# A minibinder against stage V sporulation protein S

The target, bacterial stage V sporulation protein S: MEAMKLKVAAASNPKSVAGSIASNTREDKQVEIVVMGPQAVNQAMKAIAIAREYLKGDNVDIVCRPEFMHLELEGEQKSAMKIVIIPDSRAQ

The starting design, a minibinder of 63 residues: SLPKIVASVREKDGVHIYEGFDGRRKVAAMFVVVKEPSEIEEGMQEFIEFAKSENPNYEIVEQ

Predicted complex (target, then binder):
């Protein structure tokens, strides 16, 4: 399964992220989001909510599943979160 | 040799868009509003690290 992997940072633009979520969902590509820190989480959640609005006309909805992940950066363990975007078949 | 992801950046409507391509297939992205020009290169390094961590069997090449 091919996935589109998005990094969402504190300075990320939620509307641009939402556009990427929606376009990949329309193409039946799995979307995975990686965030580090509370502001990045906030931007990702906003982006997911906006993506649902973009997808209304396509009769598609989405849900998300957050998962813990750990990264090793420069020899140091860092906490991150992966957010998996899942198409919701009940939206039909 | 290792397969390659080509990392590049473009700007649209005040948003810097970092993209990683495996051939013609876009496999990674990051969308950032930059306040200072120095943040563009910082974003590229952040994006390259992200692409490496998500694709450990790929070489990441900056374009």
């Amino acid at each position: 399964m091919e996935a589109m992997k998005l990094k969402v940072a504190a300075a990320s633009n939620p509307k641009s992220v939402a556009g990427s979520i929606a376009s990949n969902t329309r193409e039946d590509k799995q979307v995975e989001i990686v965030v580090m820190g509370p502001q990045a989480v906030n931007q990702a959640m906003k982006a997911i909510a906006i993506a649902r609005e973009y997808l209304k006309g396509d009769n598609v909805d989405i849900v998300c599943r957050p998962e813990f992940m750990h990264l090793e950066l420069e020899g140091e363990q860092k906490s991150a979160m992966k957010i998996v975007i899942i198409p919701d078949s009940r939206a039909q | 040799s290792l397969p390659k992801i080509v990392a590049s950046v473009r700007e649209k409507d005040g948003v810097h868009i970092y993209e990683g391509f495996d051939g013609r297939r876009k496999v990674a992205a990051m969308f950032v509003v930059v306040k200072e020009p120095s943040e563009i290169e910082e974003g590229m390094q952040e994006f390259i690290e992200f692409a490496k961590s998500e694709n450990p069997n790929y070489e990441i090449v900056e374009q």

The binder's third strand pairs with the target strand carrying Lys5 and Lys7, then follows the target loop from Ala11 to Asn13. Beside that loop, a target helix presents Ser16, Val17 and Ser20. The binder's helix lies over the target's sheet near Val34 and Lys82, and a binder loop meets Glu2 and Met4 at the target's N-terminus.

All structures here are predicted, and every change in binding is a computational model's assessment of them, not a measurement. Each round makes a replacement in the working design, the best binder sequence up to that point.

## The pairing strand beside the target helix

Round 1 makes Phe31→Ile, and computed binding goes down sharply. From the binder's third strand, Phe31 rests against target Ser16, Val17 and Ser20, while its backbone hydrogen-bonds to target Ser12 and Asn13. Isoleucine loses the Ser20 contact and the Asn13 bond, suggesting that a shorter, branched side chain cannot cover the helix as the ring does.

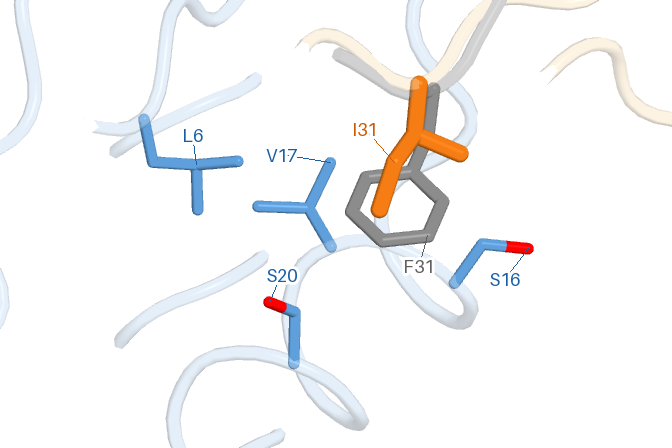
Phe31→Ile, with the old side chain in gray, the new one in orange, and target Leu6, Ser16, Val17 and Ser20 in blue. These views use one predicted model apiece and draw its polar contacts as dashes; the description keeps to bonds found in a majority of the models.

Phe31→Ala, in round 2, also gives a far poorer predicted binder. The variant cannot be placed reliably on the target, so its contacts are unknown. A methyl group probably leaves bare much of the surface that the ring covers.

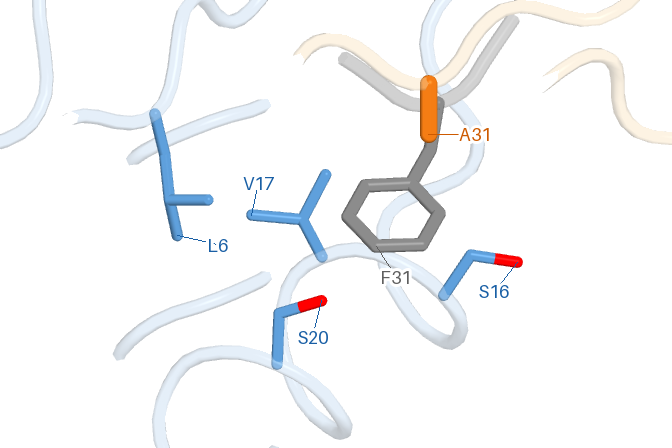
Phe31→Ala beside target Leu6, Ser16, Val17 and Ser20.

## The binder helix

With Glu54→Gly in round 3, the modelled interaction gets much weaker. The glutamate lies against target Lys5 and forms salt bridges with it and target Lys82, although target Glu32 is also close. Glycine keeps only a backbone hydrogen bond to Lys5. Lost charge pairing, and perhaps a less stable helix, appear to outweigh any relief of repulsion.

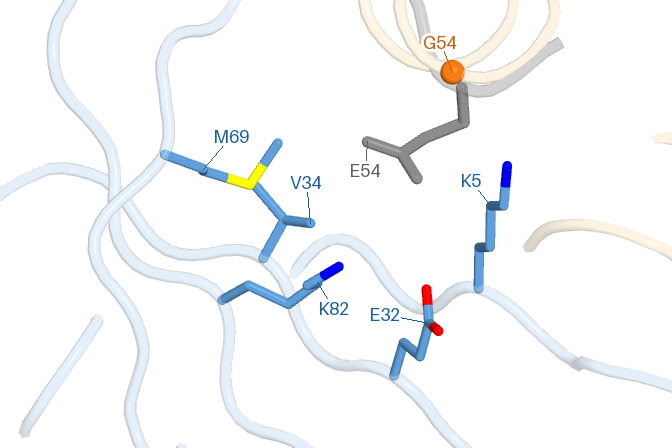
Glu54→Gly with target Lys5, Glu32, Val34, Met69 and Lys82.

Round 4 tries Phe50→Tyr, and computed binding falls steeply. Binder Phe50 sits against target Lys5, Leu6, Lys7 and Val34, whereas tyrosine retains only Lys7 and Val34. The added hydroxyl may be hard to accommodate among these nonpolar groups and lysine stems, displacing the ring.

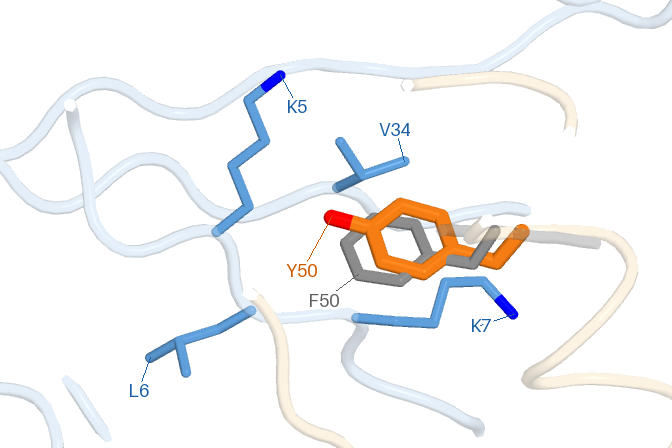
Phe50→Tyr among target Lys5, Leu6, Lys7 and Val34.

In round 5, Ala51→Val yields a better predicted binder. Neither residue makes a lasting contact with the target, and binder Val33 loses its contact with target Asn13, so the contacts do not explain the gain. Valine might improve packing within the binder. The replacement enters the working design.

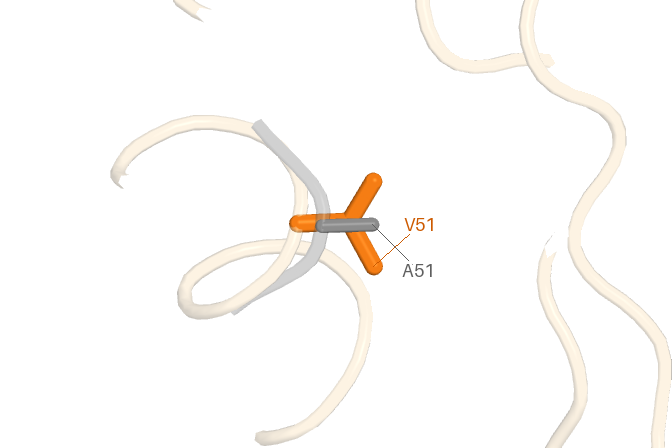
Ala51→Val, with no target residue near enough to draw.

## The loop at the target's N-terminus

Round 6 introduces Lys26→Val, and computed binding goes up. Both side chains lie against target Met4, but the neighbouring loop residues gain contacts: binder Arg24 forms a salt bridge with target Glu2, and binder Arg25 hydrogen-bonds to the backbone of target Ala3. Valine, which branches at its β-carbon, may restrain the loop in a shape that positions these arginines. It is carried forward with Val51.

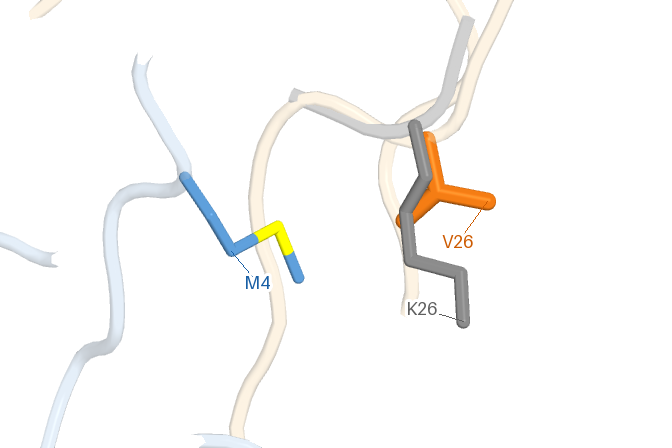
Lys26→Val next to target Met4.

## The fourth strand and the binder helix

Glu62→Arg, in round 7, leaves computed binding about the same. This position on the binder's fourth strand has no persistent target contact with either side chain, which probably explains why reversing its charge matters so little. The working design keeps Glu62.

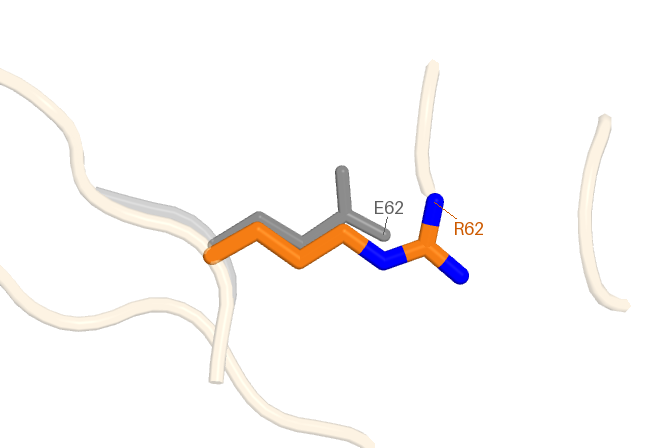
Glu62→Arg, with no target residue within drawing range.

Round 8 makes Phe50→Leu, and the modelled interaction becomes far weaker. No dependable bound arrangement emerges, so the fate of the ring's contacts with the target sheet is uncertain. Taken with the tyrosine result, this suggests that the site prefers a side chain that is both aromatic and wholly nonpolar.

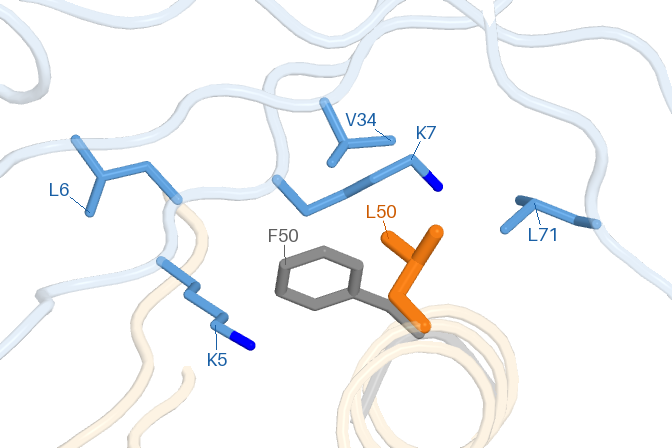
Phe50→Leu laid onto the earlier design's pose, with target Lys5, Leu6, Lys7, Val34 and Leu71.

## The loops flanking the pairing strand

After Val26→Met in round 9, computed binding goes down. Methionine still touches target Met4, but binder Arg24 loses its salt bridge to target Glu2, and binder Arg25 its bond to target Ala3. Methionine is long and flexible like the original lysine, which supports the idea that valine helps through loop shape more than through hydrophobicity.

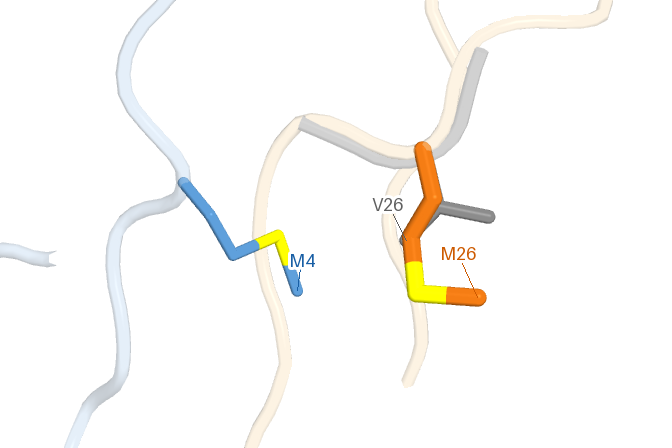
Val26→Met next to target Met4.

Round 10 tests Val33→Asp, and the modelled interaction is essentially unchanged. Aspartate preserves the backbone hydrogen bond with target Ala11 and adds both packing and a hydrogen bond with target Asn13. The cost of drawing a charged group out of water may cancel those gains. Val33 stays.

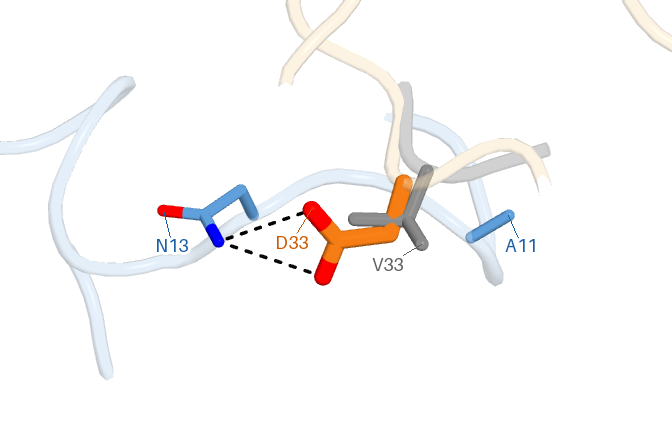
Val33→Asp near target Ala11 and Asn13.

## Along the pairing strand

Round 11 repeats Phe31→Ile, now alongside binder Val26 and Val51, and again produces a far poorer predicted binder. The contact with target Ser20 and the backbone bond with target Asn13 disappear as before. The replacements adopted elsewhere do not appear to make the ring dispensable.

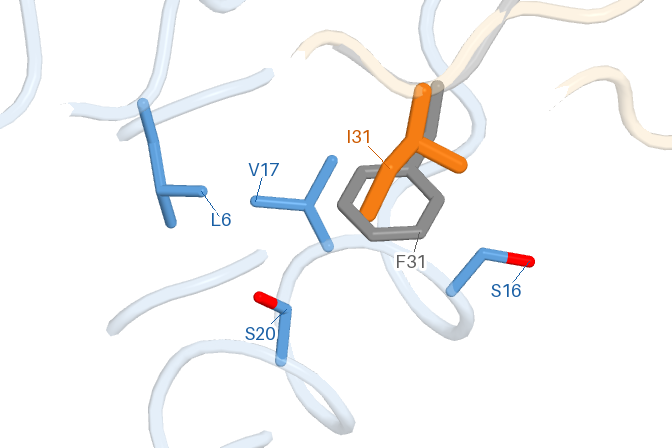
Phe31→Ile with target Leu6, Ser16, Val17 and Ser20.

With Ala28→Leu in round 12, computed binding drops sharply. Alanine only grazes target Met4 and Lys5. Leucine makes fuller contact with Lys5, and binder Val33 regains its contact with target Asn13. These additions do not account for the decline, though the larger side chain may strain the strand pairing.

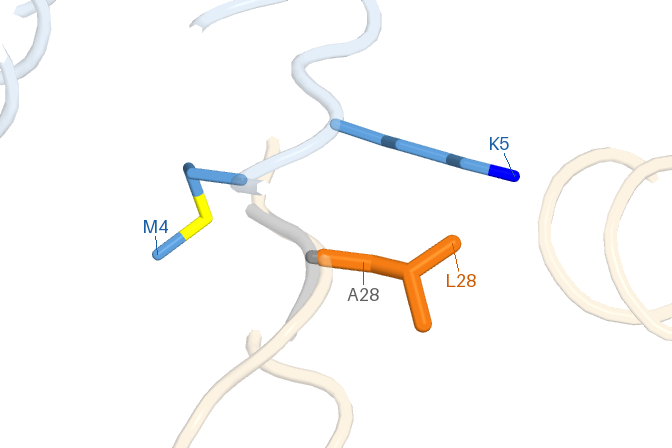
Ala28→Leu beside target Met4 and Lys5.

Ala28→Tyr, in round 13, weakens the modelled interaction. Tyrosine also lies more fully against target Lys5 than alanine does, and binder Ser53 now meets target Leu71. Because tyrosine is larger than leucine yet costs less, bulk alone cannot explain the results here.

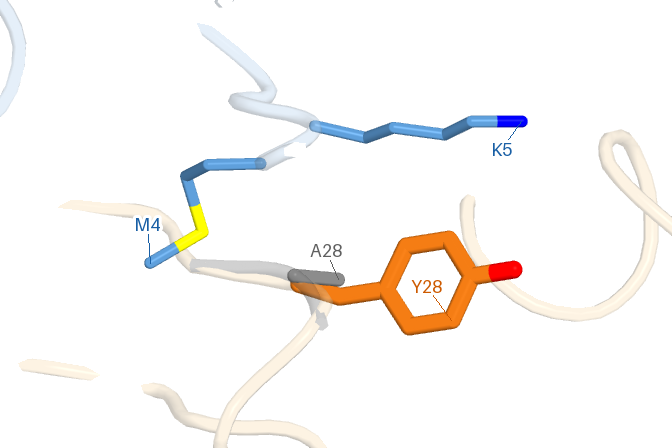
Ala28→Tyr beside target Met4 and Lys5.

Round 14 brings Ala29→Val, and the result is a much poorer predicted binder. The backbone bonds with target Lys5 and Lys7 survive, and binder Val33 and Ser53 gain contacts with target Asn13 and Leu71, respectively. However, binder Phe31 loses its backbone bond with Asn13. The extra methyl groups may shift the strand enough to disturb it farther along.

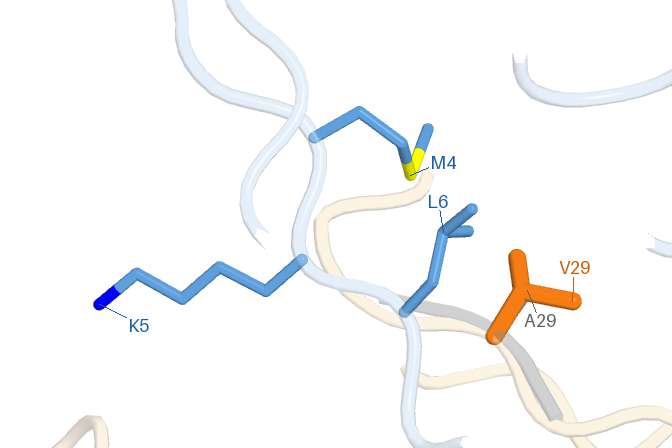
Ala29→Val with target Met4, Lys5 and Leu6.

## Around target Glu2

In round 15, Arg25→Tyr sends computed binding far down. Tyrosine still touches target Glu2 but lacks arginine's salt bridge to it and the hydrogen bond to the backbone of target Ala3. The salt bridge from binder Arg24 goes too. This part of the target seems to favor positive charge and well-placed hydrogen-bond donors over packing alone.

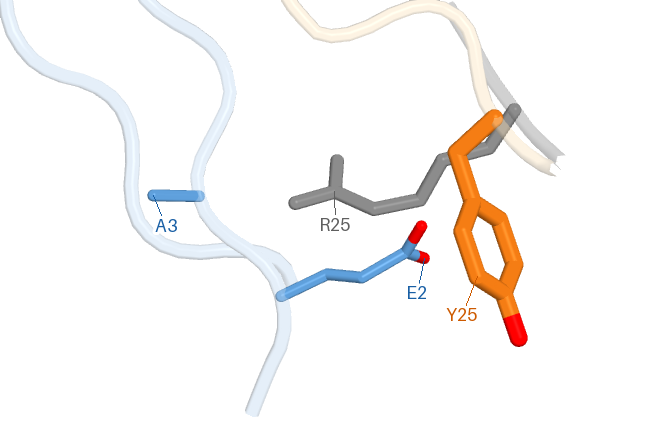
Arg25→Tyr near target Glu2 and Ala3.

## The target helix and its adjoining loop

Round 16 tries Phe31→Leu, and the modelled interaction gets weaker. Leucine keeps the bond to target Ser12 and the contact with Ser16, but loses target Val17, Ser20 and the Asn13 backbone bond. Binder Val15 newly reaches Ser16. That contact, or leucine's lack of β-branching, may be why the penalty is smaller than with isoleucine.

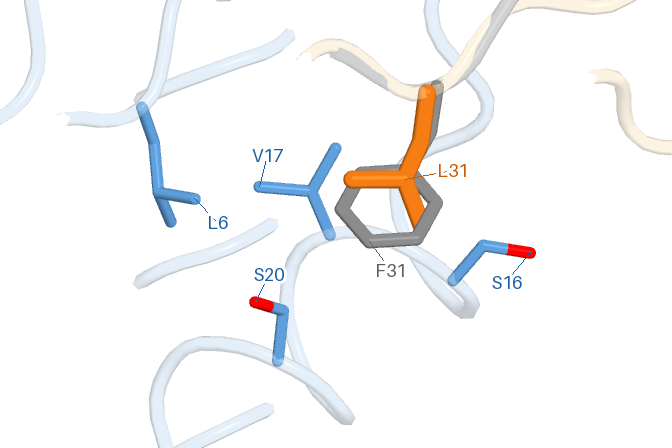
Phe31→Leu with target Leu6, Ser16, Val17 and Ser20.

Val32→Pro, in round 17, makes a far poorer predicted binder. Valine rests on target Ala11, whereas proline only brushes Ala11 and Ser12. Binder Phe31 loses its backbone bond to Ser12, although binder Val33 gains contact with target Asn13. Proline's constrained ring probably distorts the end of the strand.

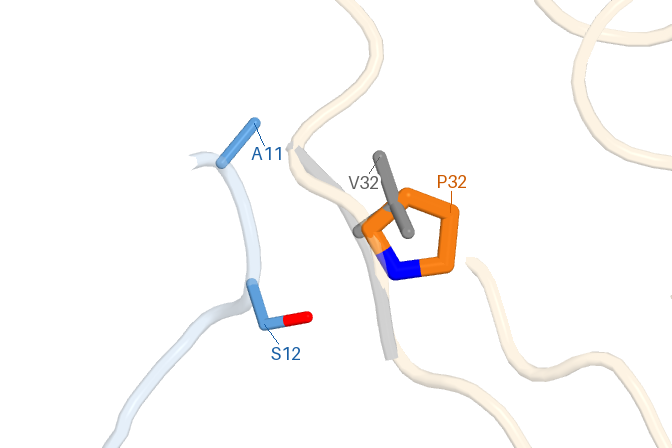
Val32→Pro next to target Ala11 and Ser12.

With Phe31→Pro in round 18, computed binding falls a long way. The bond to target Ser12 and the contact with Val17 remain, but target Ser16, Ser20 and the backbone bond with Asn13 are lost. Proline has neither an aromatic ring nor a backbone NH, so it plausibly harms packing and hydrogen bonding together.

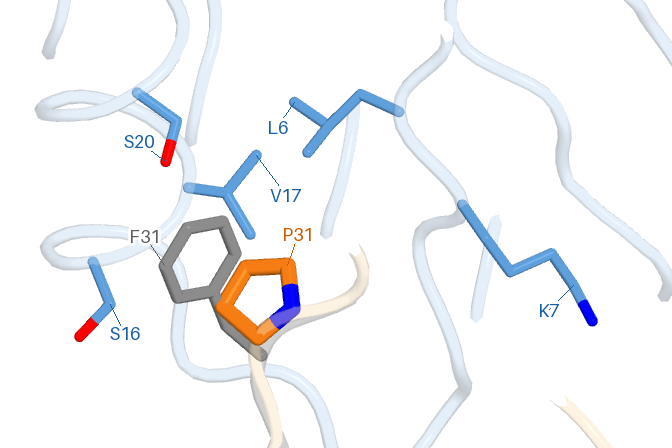
Phe31→Pro with target Leu6, Lys7, Ser16, Val17 and Ser20.

Round 19 makes Val33→Pro, and the modelled interaction weakens greatly. Proline lies against target Ala11 and Ser12 but gives up the backbone hydrogen bond with Ala11. Binder Val32 also loses contact with Ala11, and binder Phe31 loses its bond with target Asn13. Since aspartate keeps the Ala11 bond and is tolerated, the backbone appears to matter more here than the side chain.

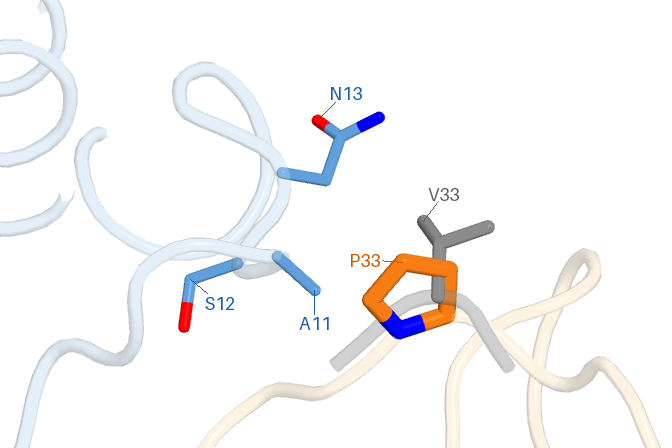
Val33→Pro beside target Ala11, Ser12 and Asn13.

## The whole interface

The best design overall carries Lys26→Val/Ala51→Val. It is a far better predicted binder than the starting design, and its interface is modelled with confidence.

Its sequence is: SLPKIVASVREKDGVHIYEGFDGRRVVAAMFVVVKEPSEIEEGMQEFIEFVKSENPNYEIVEQ

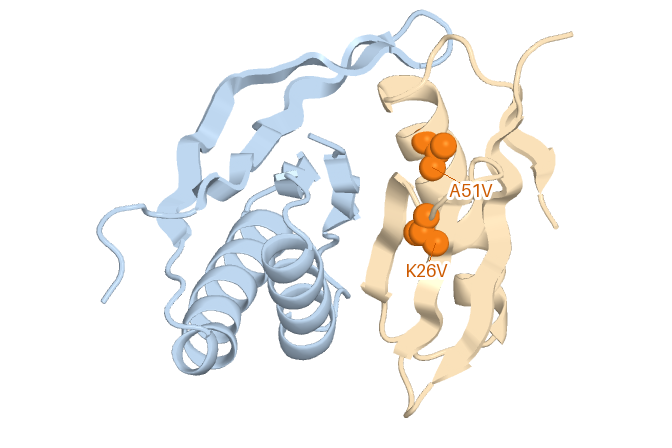
The final complex, with the target in pale blue, the binder in pale orange, and the side chains from Lys26→Val/Ala51→Val as orange spheres.

The predictions favor a binder strand whose backbone bonds to target Lys5 and Lys7 and continues along the loop from Ala11 to Asn13. Phenylalanine is preferred at binder position 31, against the target helix, and at position 50, against the target sheet. Complementary charges appear to support this core, with binder Glu54 facing target Lys5 and Lys82, and binder Arg24 and Arg25 facing target Glu2. Valine is favored at binder positions 26 and 51, possibly because it shapes the binder itself.

The predictions disfavor aliphatic substitutes for either phenylalanine, a hydroxyl on binder Phe50, and uncharged replacements such as tyrosine for binder Arg25 or glycine for binder Glu54. They also argue against long, flexible side chains at binder position 26, enlarging the alanines at 28 and 29, and proline at 31 to 33. Against this target, added contacts alone do not assure stronger computed binding, and the favored designs keep both the aromatic packing and the backbone hydrogen bonds along the pairing strand intact.